# Shaping a nanobody against ferrous iron transport protein A

The target is ferrous iron transport protein A from a Calditrichota bacterium.

Target sequence: MKTLNDLKPGEKATICGFADRDADMAYLMELGMMEGTTVTFVKSAPLGDPIEIDVRGYHLSLRRSRARAIQVAG

Starting nanobody, numbered sequentially along the chain: EVQLVESGGGLVQAGESLRLSCAASGSIPSDKVMGWYRQPPGKQREGVAAIFSDGSLAYAESVKGRFAISKANAKNTVYLQMNSLRPEDTAVYYCKVLQLGRSYWGQGTQVTVSS

The predicted pose of the binder on its target:
Amino acid sequence: MKTLNDLKPGEKATICGFADRDADMAYLMELGMMEGTTVTFVKSAPLGDPIEIDVRGYHLSLRRSRARAIQVAG
Amino acid sequence: EVQLVESGGGLVQAGESLRLSCAASGSIPSDKVMGWYRQPPGKQREGVAAIFSDGSLAYAESVKGRFAISKANAKNTVYLQMNSLRPEDTAVYYCKVLQLGRSYWGQGTQVTVSS
Repeated sequence: MKTLNDLKPGEKATICGFADRDADMAYLMELGMMEGTTVTFVKSAPLGDPIEIDVRGYHLSLRRSRARAIQVAG
Repeated sequence: EVQLVESGGGLVQAGESLRLSCAASGSIPSDKVMGWYRQPPGKQREGVAAIFSDGSLAYAESVKGRFAISKANAKNTVYLQMNSLRPEDTAVYYCKVLQLGRSYWGQGTQVTVSS
């Protein structure tokens, strides 16, 4: 399954699912990270983790472990 | 039961800084998300910043680079450092905690930025 962790800088993708349903994921959904939402991979930190994602007017700094739980298409 | 108490709001001039604090009380397990929302005059409440249980962060694009969220786990407290404040940052700021099955909100603290 392709996830946010598989994207490259500048790549856009559409969220299609989530591997877990913990409080962190619920909060992200409240901010607008839902199935059907387009996200953009901006860049990774110099050490490769976290990654920076833009979505619906928010800038996210996500651990790659969190990014692996967000499934995408595209 | 969780109670949230915000502090640190006030009236400042554009370009100045404020630090908001939100202390959470009660029986809170370690897995929680803490964050800040704001409601500008005449507008809907909007997300500002969040710090997640795994250390991931979220910022509204309008505050990225000016605001910094952090937490002190031992004190069950989340902070919002607000630098380079602008009049459009004027709002009631609310602390939020989301824990599996429950949302908790503070009473809000007014931040007013004059030009």

All structures here are predicted, and the binding outcomes are computed from them rather than measured.

## CDR2 and its neighbours at the interface

Would the nanobody's S56D/Y59V variant bind the target more weakly or more strongly than the starting design, our first reference?

Prediction: Much more weakly, most likely. In the reference, binder S56 rests against target L62 and hydrogen-bonds to the backbone of target R63, while binder Y59 pairs backbone to backbone with target H59. The variant cannot be placed reliably, so its contacts are unknown and neither substitution can be singled out.

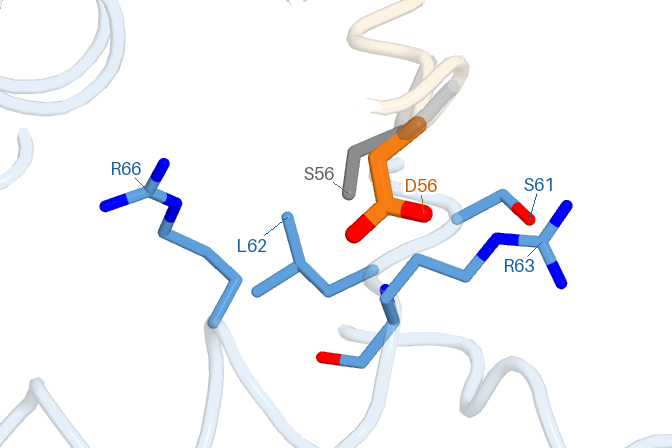
S56D overlaid on the reference pose near target S61, L62, R63 and R66, with the old side chain gray, the new one orange and target residues blue. In every panel, a dashed line is a polar contact in that particular model; a bond that most other predictions lack is treated as absent in the text.

Does S53R/K96R reduce the binder's affinity for the target?

Prediction: Yes, expected affinity falls sharply. Binder S53 hydrogen-bonds to target D24, and binder K96 lies against target Y27 while forming a salt bridge with target E30. Arginine could in principle pair with either acid, yet no dependable binding arrangement emerges. Size and geometry may matter as much as charge.

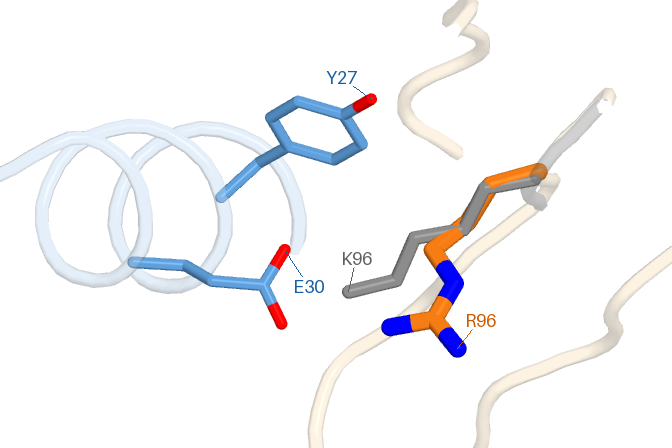
K96R overlaid on the reference pose beside target Y27 and E30.

Would the A50G/S56Y variant outcompete the reference for the target?

Prediction: No, plausibly it would lose by a wide margin. Glycine removes the methyl group that binder A50 sets against target Y27, and tyrosine puts a large ring where serine meets target L62 and R63. The variant's position on the target is uncertain, and either change could be responsible.

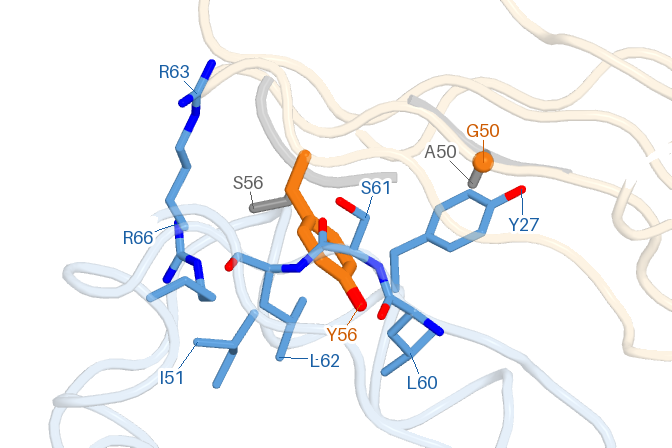
A50G/S56Y overlaid on the reference pose near target Y27, L62 and R63.

Does S56Y alone improve complementarity at the interface?

Prediction: No, modelled binding worsens greatly. Again there is no trustworthy complex, so S56Y is enough to cause a large loss, while the effect of A50G remains unknown. A reasonable inference is that the space beside target L62 and R63 suits only a small residue.

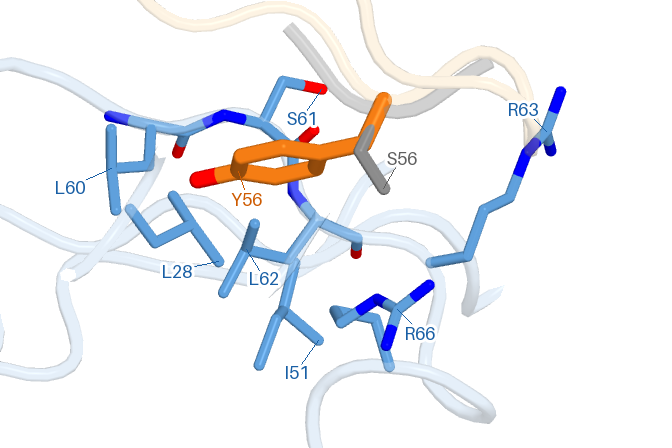
S56Y overlaid on the reference pose among target L28, S61, L62, R63 and R66.

Would F52S/A58G/Y59N/L100V make binding weaker or stronger than the reference's?

Prediction: Far weaker, most likely. Binder F52 covers target D24, Y27 and L28, binder L100 meets target D22 and A23, and binder A58 grazes target L31, H59 and L60. All four substitutions shrink side chains, including the one at binder Y59. Lost nonpolar surface may explain why the variant finds no clear placement.

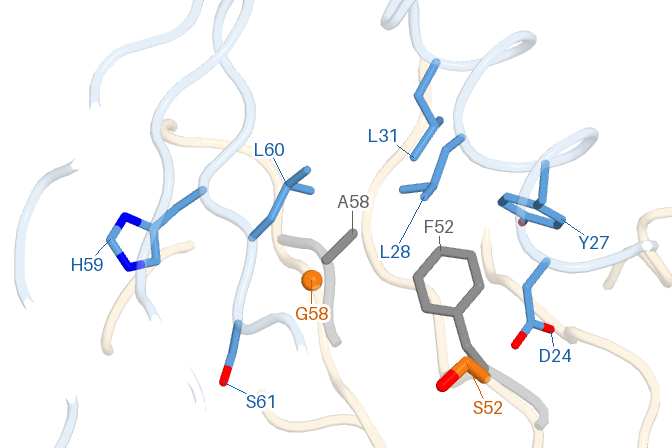
F52S and A58G overlaid on the reference pose near target D24, Y27, L28, L31 and L60.

Does D54W/G55R lower affinity for the target?

Prediction: Yes, computed affinity drops. Binder D54 touches target R63 and forms a salt bridge with target R66, whereas tryptophan simply leans on that R66. Binder G55 has no steady partner, and arginine there brings a positive charge close to target R63. Binder L100 also loses target D22. Charge repulsion is a plausible contributor, though it is not isolated.

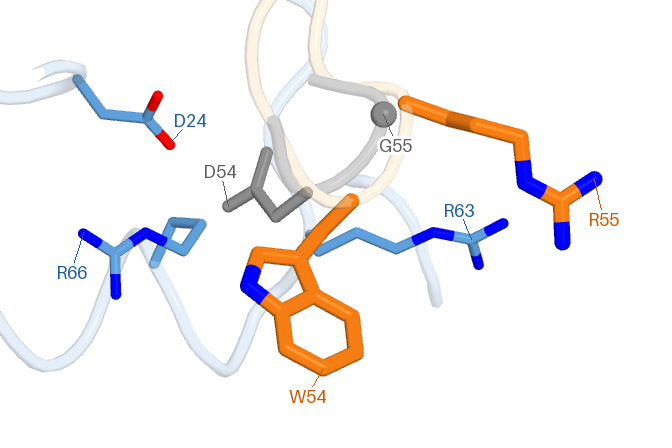
D54W/G55R beside target D24, R63 and R66.

## The paired strands and the helix face

Would the L57K/L98F variant beat the reference in competition for the target?

Prediction: No, it would probably fall far behind. Binder L57 makes a backbone hydrogen bond with target S61 on a strand, while binder L98 sits on target A26 and Y27 in a helix. Two separate patches change together, and the resulting complex is too uncertain to show which suffers.

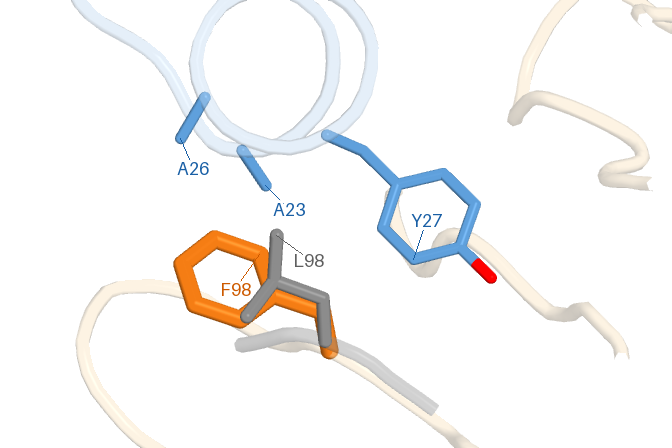
L98F beside target A23, A26 and Y27.

Does L57H give a better fit to the target?

Prediction: No, binding is expected to worsen. Histidine keeps the backbone bond to target S61 and even adds packing against it, so the contacts do not explain the loss. An extra contact need not mean a better design.

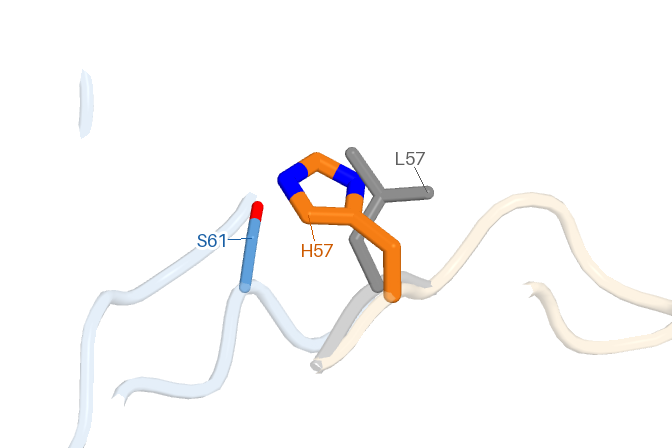
L57H beside target S61.

Would the G35L variant hold the target more loosely or more tightly than the reference?

Prediction: Far more loosely, in all likelihood. Binder G35 only brushes target Y27, and with leucine there, no convincing complex forms. Glycine's lack of a side chain probably leaves room for the target's ring or for neighbouring binder residues.

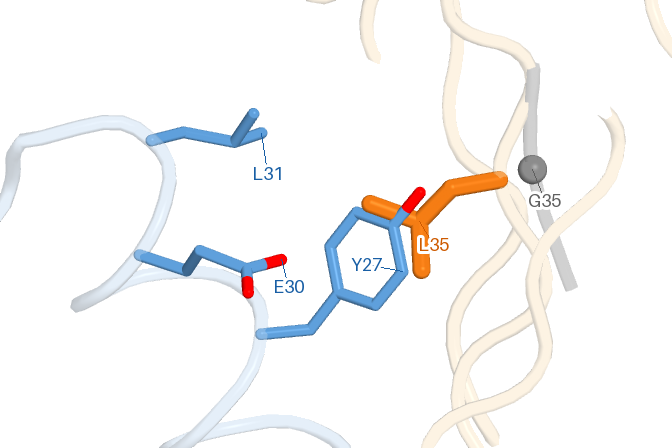
G35L overlaid on the reference pose near target Y27, E30 and L31.

Does L57V/A58M/Y59W/L100T cost the binder affinity?

Prediction: Yes, modelled affinity declines, so the starting design remains the reference. Both backbone bonds to target S61 and H59 survive. Binder M58 now reaches target L31, Y58 and L60, and binder W59 lies on target H59 and S61. Binder T100, however, gives up leucine's hold on target D22 and only skims target A23. That loss may outweigh the gains, or the added bulk may itself be unfavorable.

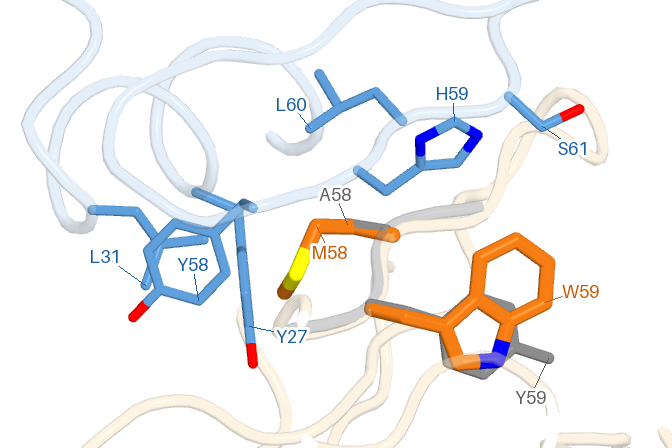
A58M and Y59W among target L31, Y58, H59, L60 and S61.

Would the F52M variant outcompete the reference?

Prediction: Yes, plausibly it would, and it becomes the new reference. Methionine touches the same target residues as phenylalanine: D24, Y27 and L28. Nearby, binder D54 gains a backbone hydrogen bond to target D24, and target Y27 gains packing from binder A58 while losing it from binder Y37. A flexible nonpolar chain may let CDR2 settle more comfortably than a rigid ring does.

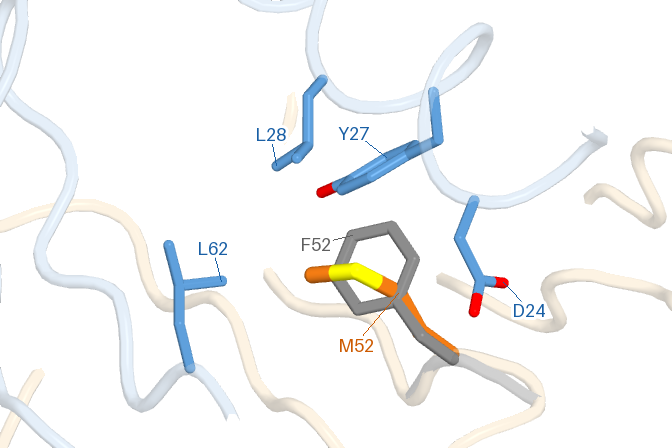
F52M among target D24, Y27, L28 and L62.

## CDR3 and the helix

Does K96A improve complementarity with the target?

Prediction: No, computed binding becomes much worse. Alanine cannot make the salt bridge between binder K96 and target E30, and the variant has no well-defined position on the target. Because this substitution stands alone, it shows that the lysine matters, most likely through that charge pair.

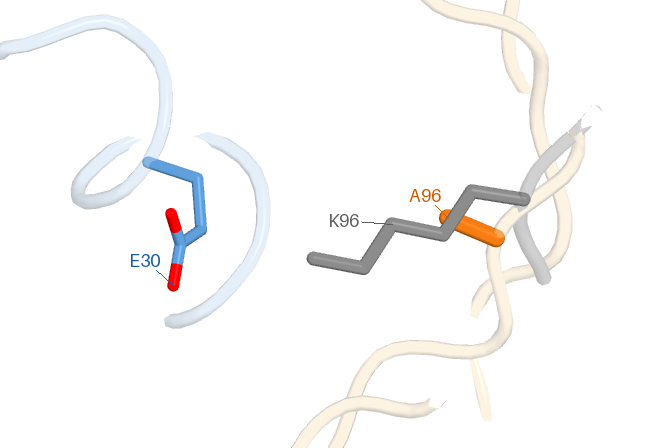
K96A beside target E30.

Would the M52L/L57T/L98F/L100R variant bind more weakly or more strongly than the reference?

Prediction: Much more weakly, most likely. Binder positions 52, 57 and 98 keep their partners, but R100 loses leucine's contact with target D22 and scarcely reaches target A23. Binder G47 loses its backbone hydrogen bond to target Y58, and binder A58 shifts from target Y27 to target L60. These scattered changes suggest a disturbed fit without identifying one cause.

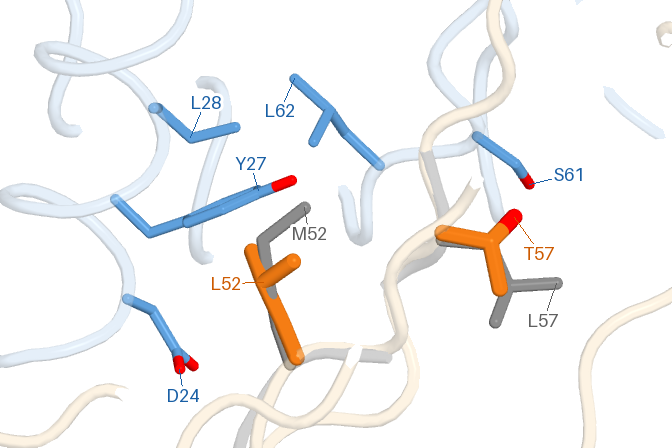
M52L and L57T near target D24, Y27, L28, S61 and L62.

Does D31V/L98M reduce the binder's affinity?

Prediction: No, it raises the expected affinity, and both substitutions join F52M in the reference. Binder position 31 remains in glancing contact with target A23, and binder M98 covers target A26 and Y27 as leucine does. Unbranched methionine may follow the helix surface better, but the contacts do not reveal which substitution helps.

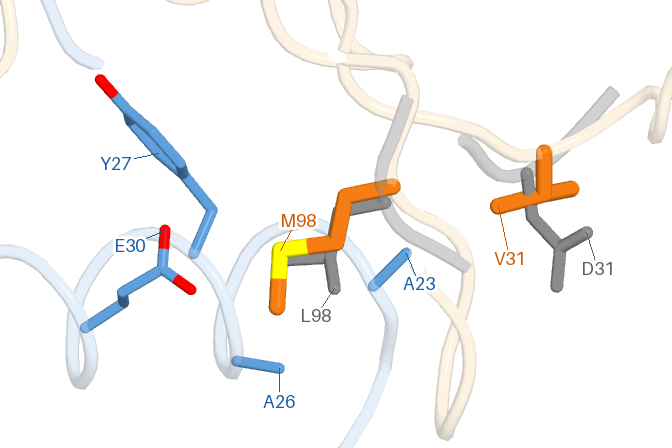
D31V/L98M near target A23, A26, Y27 and E30.

## The CDR2 turn and its charged surroundings

Would the V31D/D54V/G55D/S56G variant win the target from the reference?

Prediction: Yes, plausibly it would. It becomes the reference, with position 31 back at its original aspartate. Binder D55 forms a salt bridge with target R63, where arginine earlier placed a like charge. Binder V54 trades the salt bridge with target R66 for packing, and keeps its backbone bond to target D24 without setting a negative charge beside it.

Binder G56 gives up serine's contacts and only grazes target S61, while binder M52 now reaches target L62. Binder D31 hydrogen-bonds to the backbone of target A23, despite lying near acidic target D22, and binder V33 loses target D24. Better charge placement is a likely reason for the gain, but the credit belongs to the whole set.

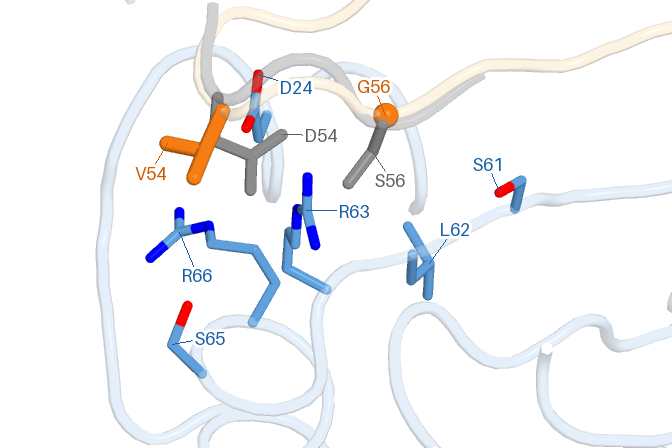
D54V and S56G among target D24, S61, L62, R63 and R66.

Does S53T make the interface more complementary?

Prediction: No, modelled binding is about unchanged, and the reference keeps serine. Threonine preserves both hydrogen bonds to target D24 and adds packing there. Possibly offsetting this, binder D31 and V54 lose their hydrogen bonds to target A23 and D24, and binder M98 loses contact with target E30.

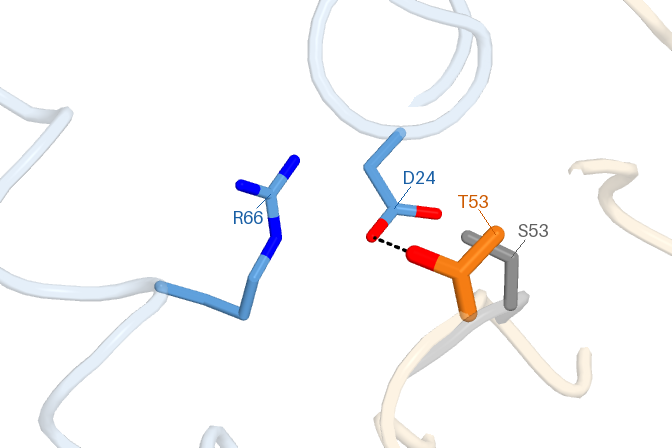
S53T beside target D24 and R66.

## The interface as a whole

The best design carries F52M/D54V/G55D/S56G/L98M and is predicted to bind far better than the start, with a confidently modelled interface.

Final sequence: EVQLVESGGGLVQAGESLRLSCAASGSIPSDKVMGWYRQPPGKQREGVAAIMSVDGLAYAESVKGRFAISKANAKNTVYLQMNSLRPEDTAVYYCKVMQLGRSYWGQGTQVTVSS

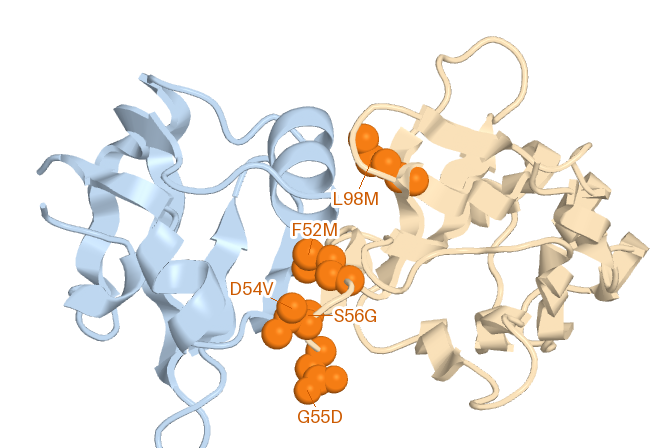
The whole final complex, with the target pale blue, the binder pale orange and side chains that differ from the start as orange spheres.

On the target helix around Y27, the predictions favor flexible nonpolar side chains: methionine at binder 52 and, less certainly, at 98. They also favor keeping binder K96 opposite target E30, which binder Y37 hydrogen-bonds as well. Serine or threonine at binder 53 supplies a hydroxyl for target D24.

Along the target strand, binder L57 and Y59 pair through their backbones with target S61 and H59, and variants with extra packing there bring no predicted benefit. In the CDR2 turn, the favored combination is a neutral residue at 54, an acid at 55 facing target R63, and glycine at 56.

The predictions argue against bulk at binder 35 or 56, histidine at 57 and removing the charge at 96. Positive charge at binder 55, phenylalanine at 98 and replacements for L100 also look unpromising, though each appears only alongside other substitutions.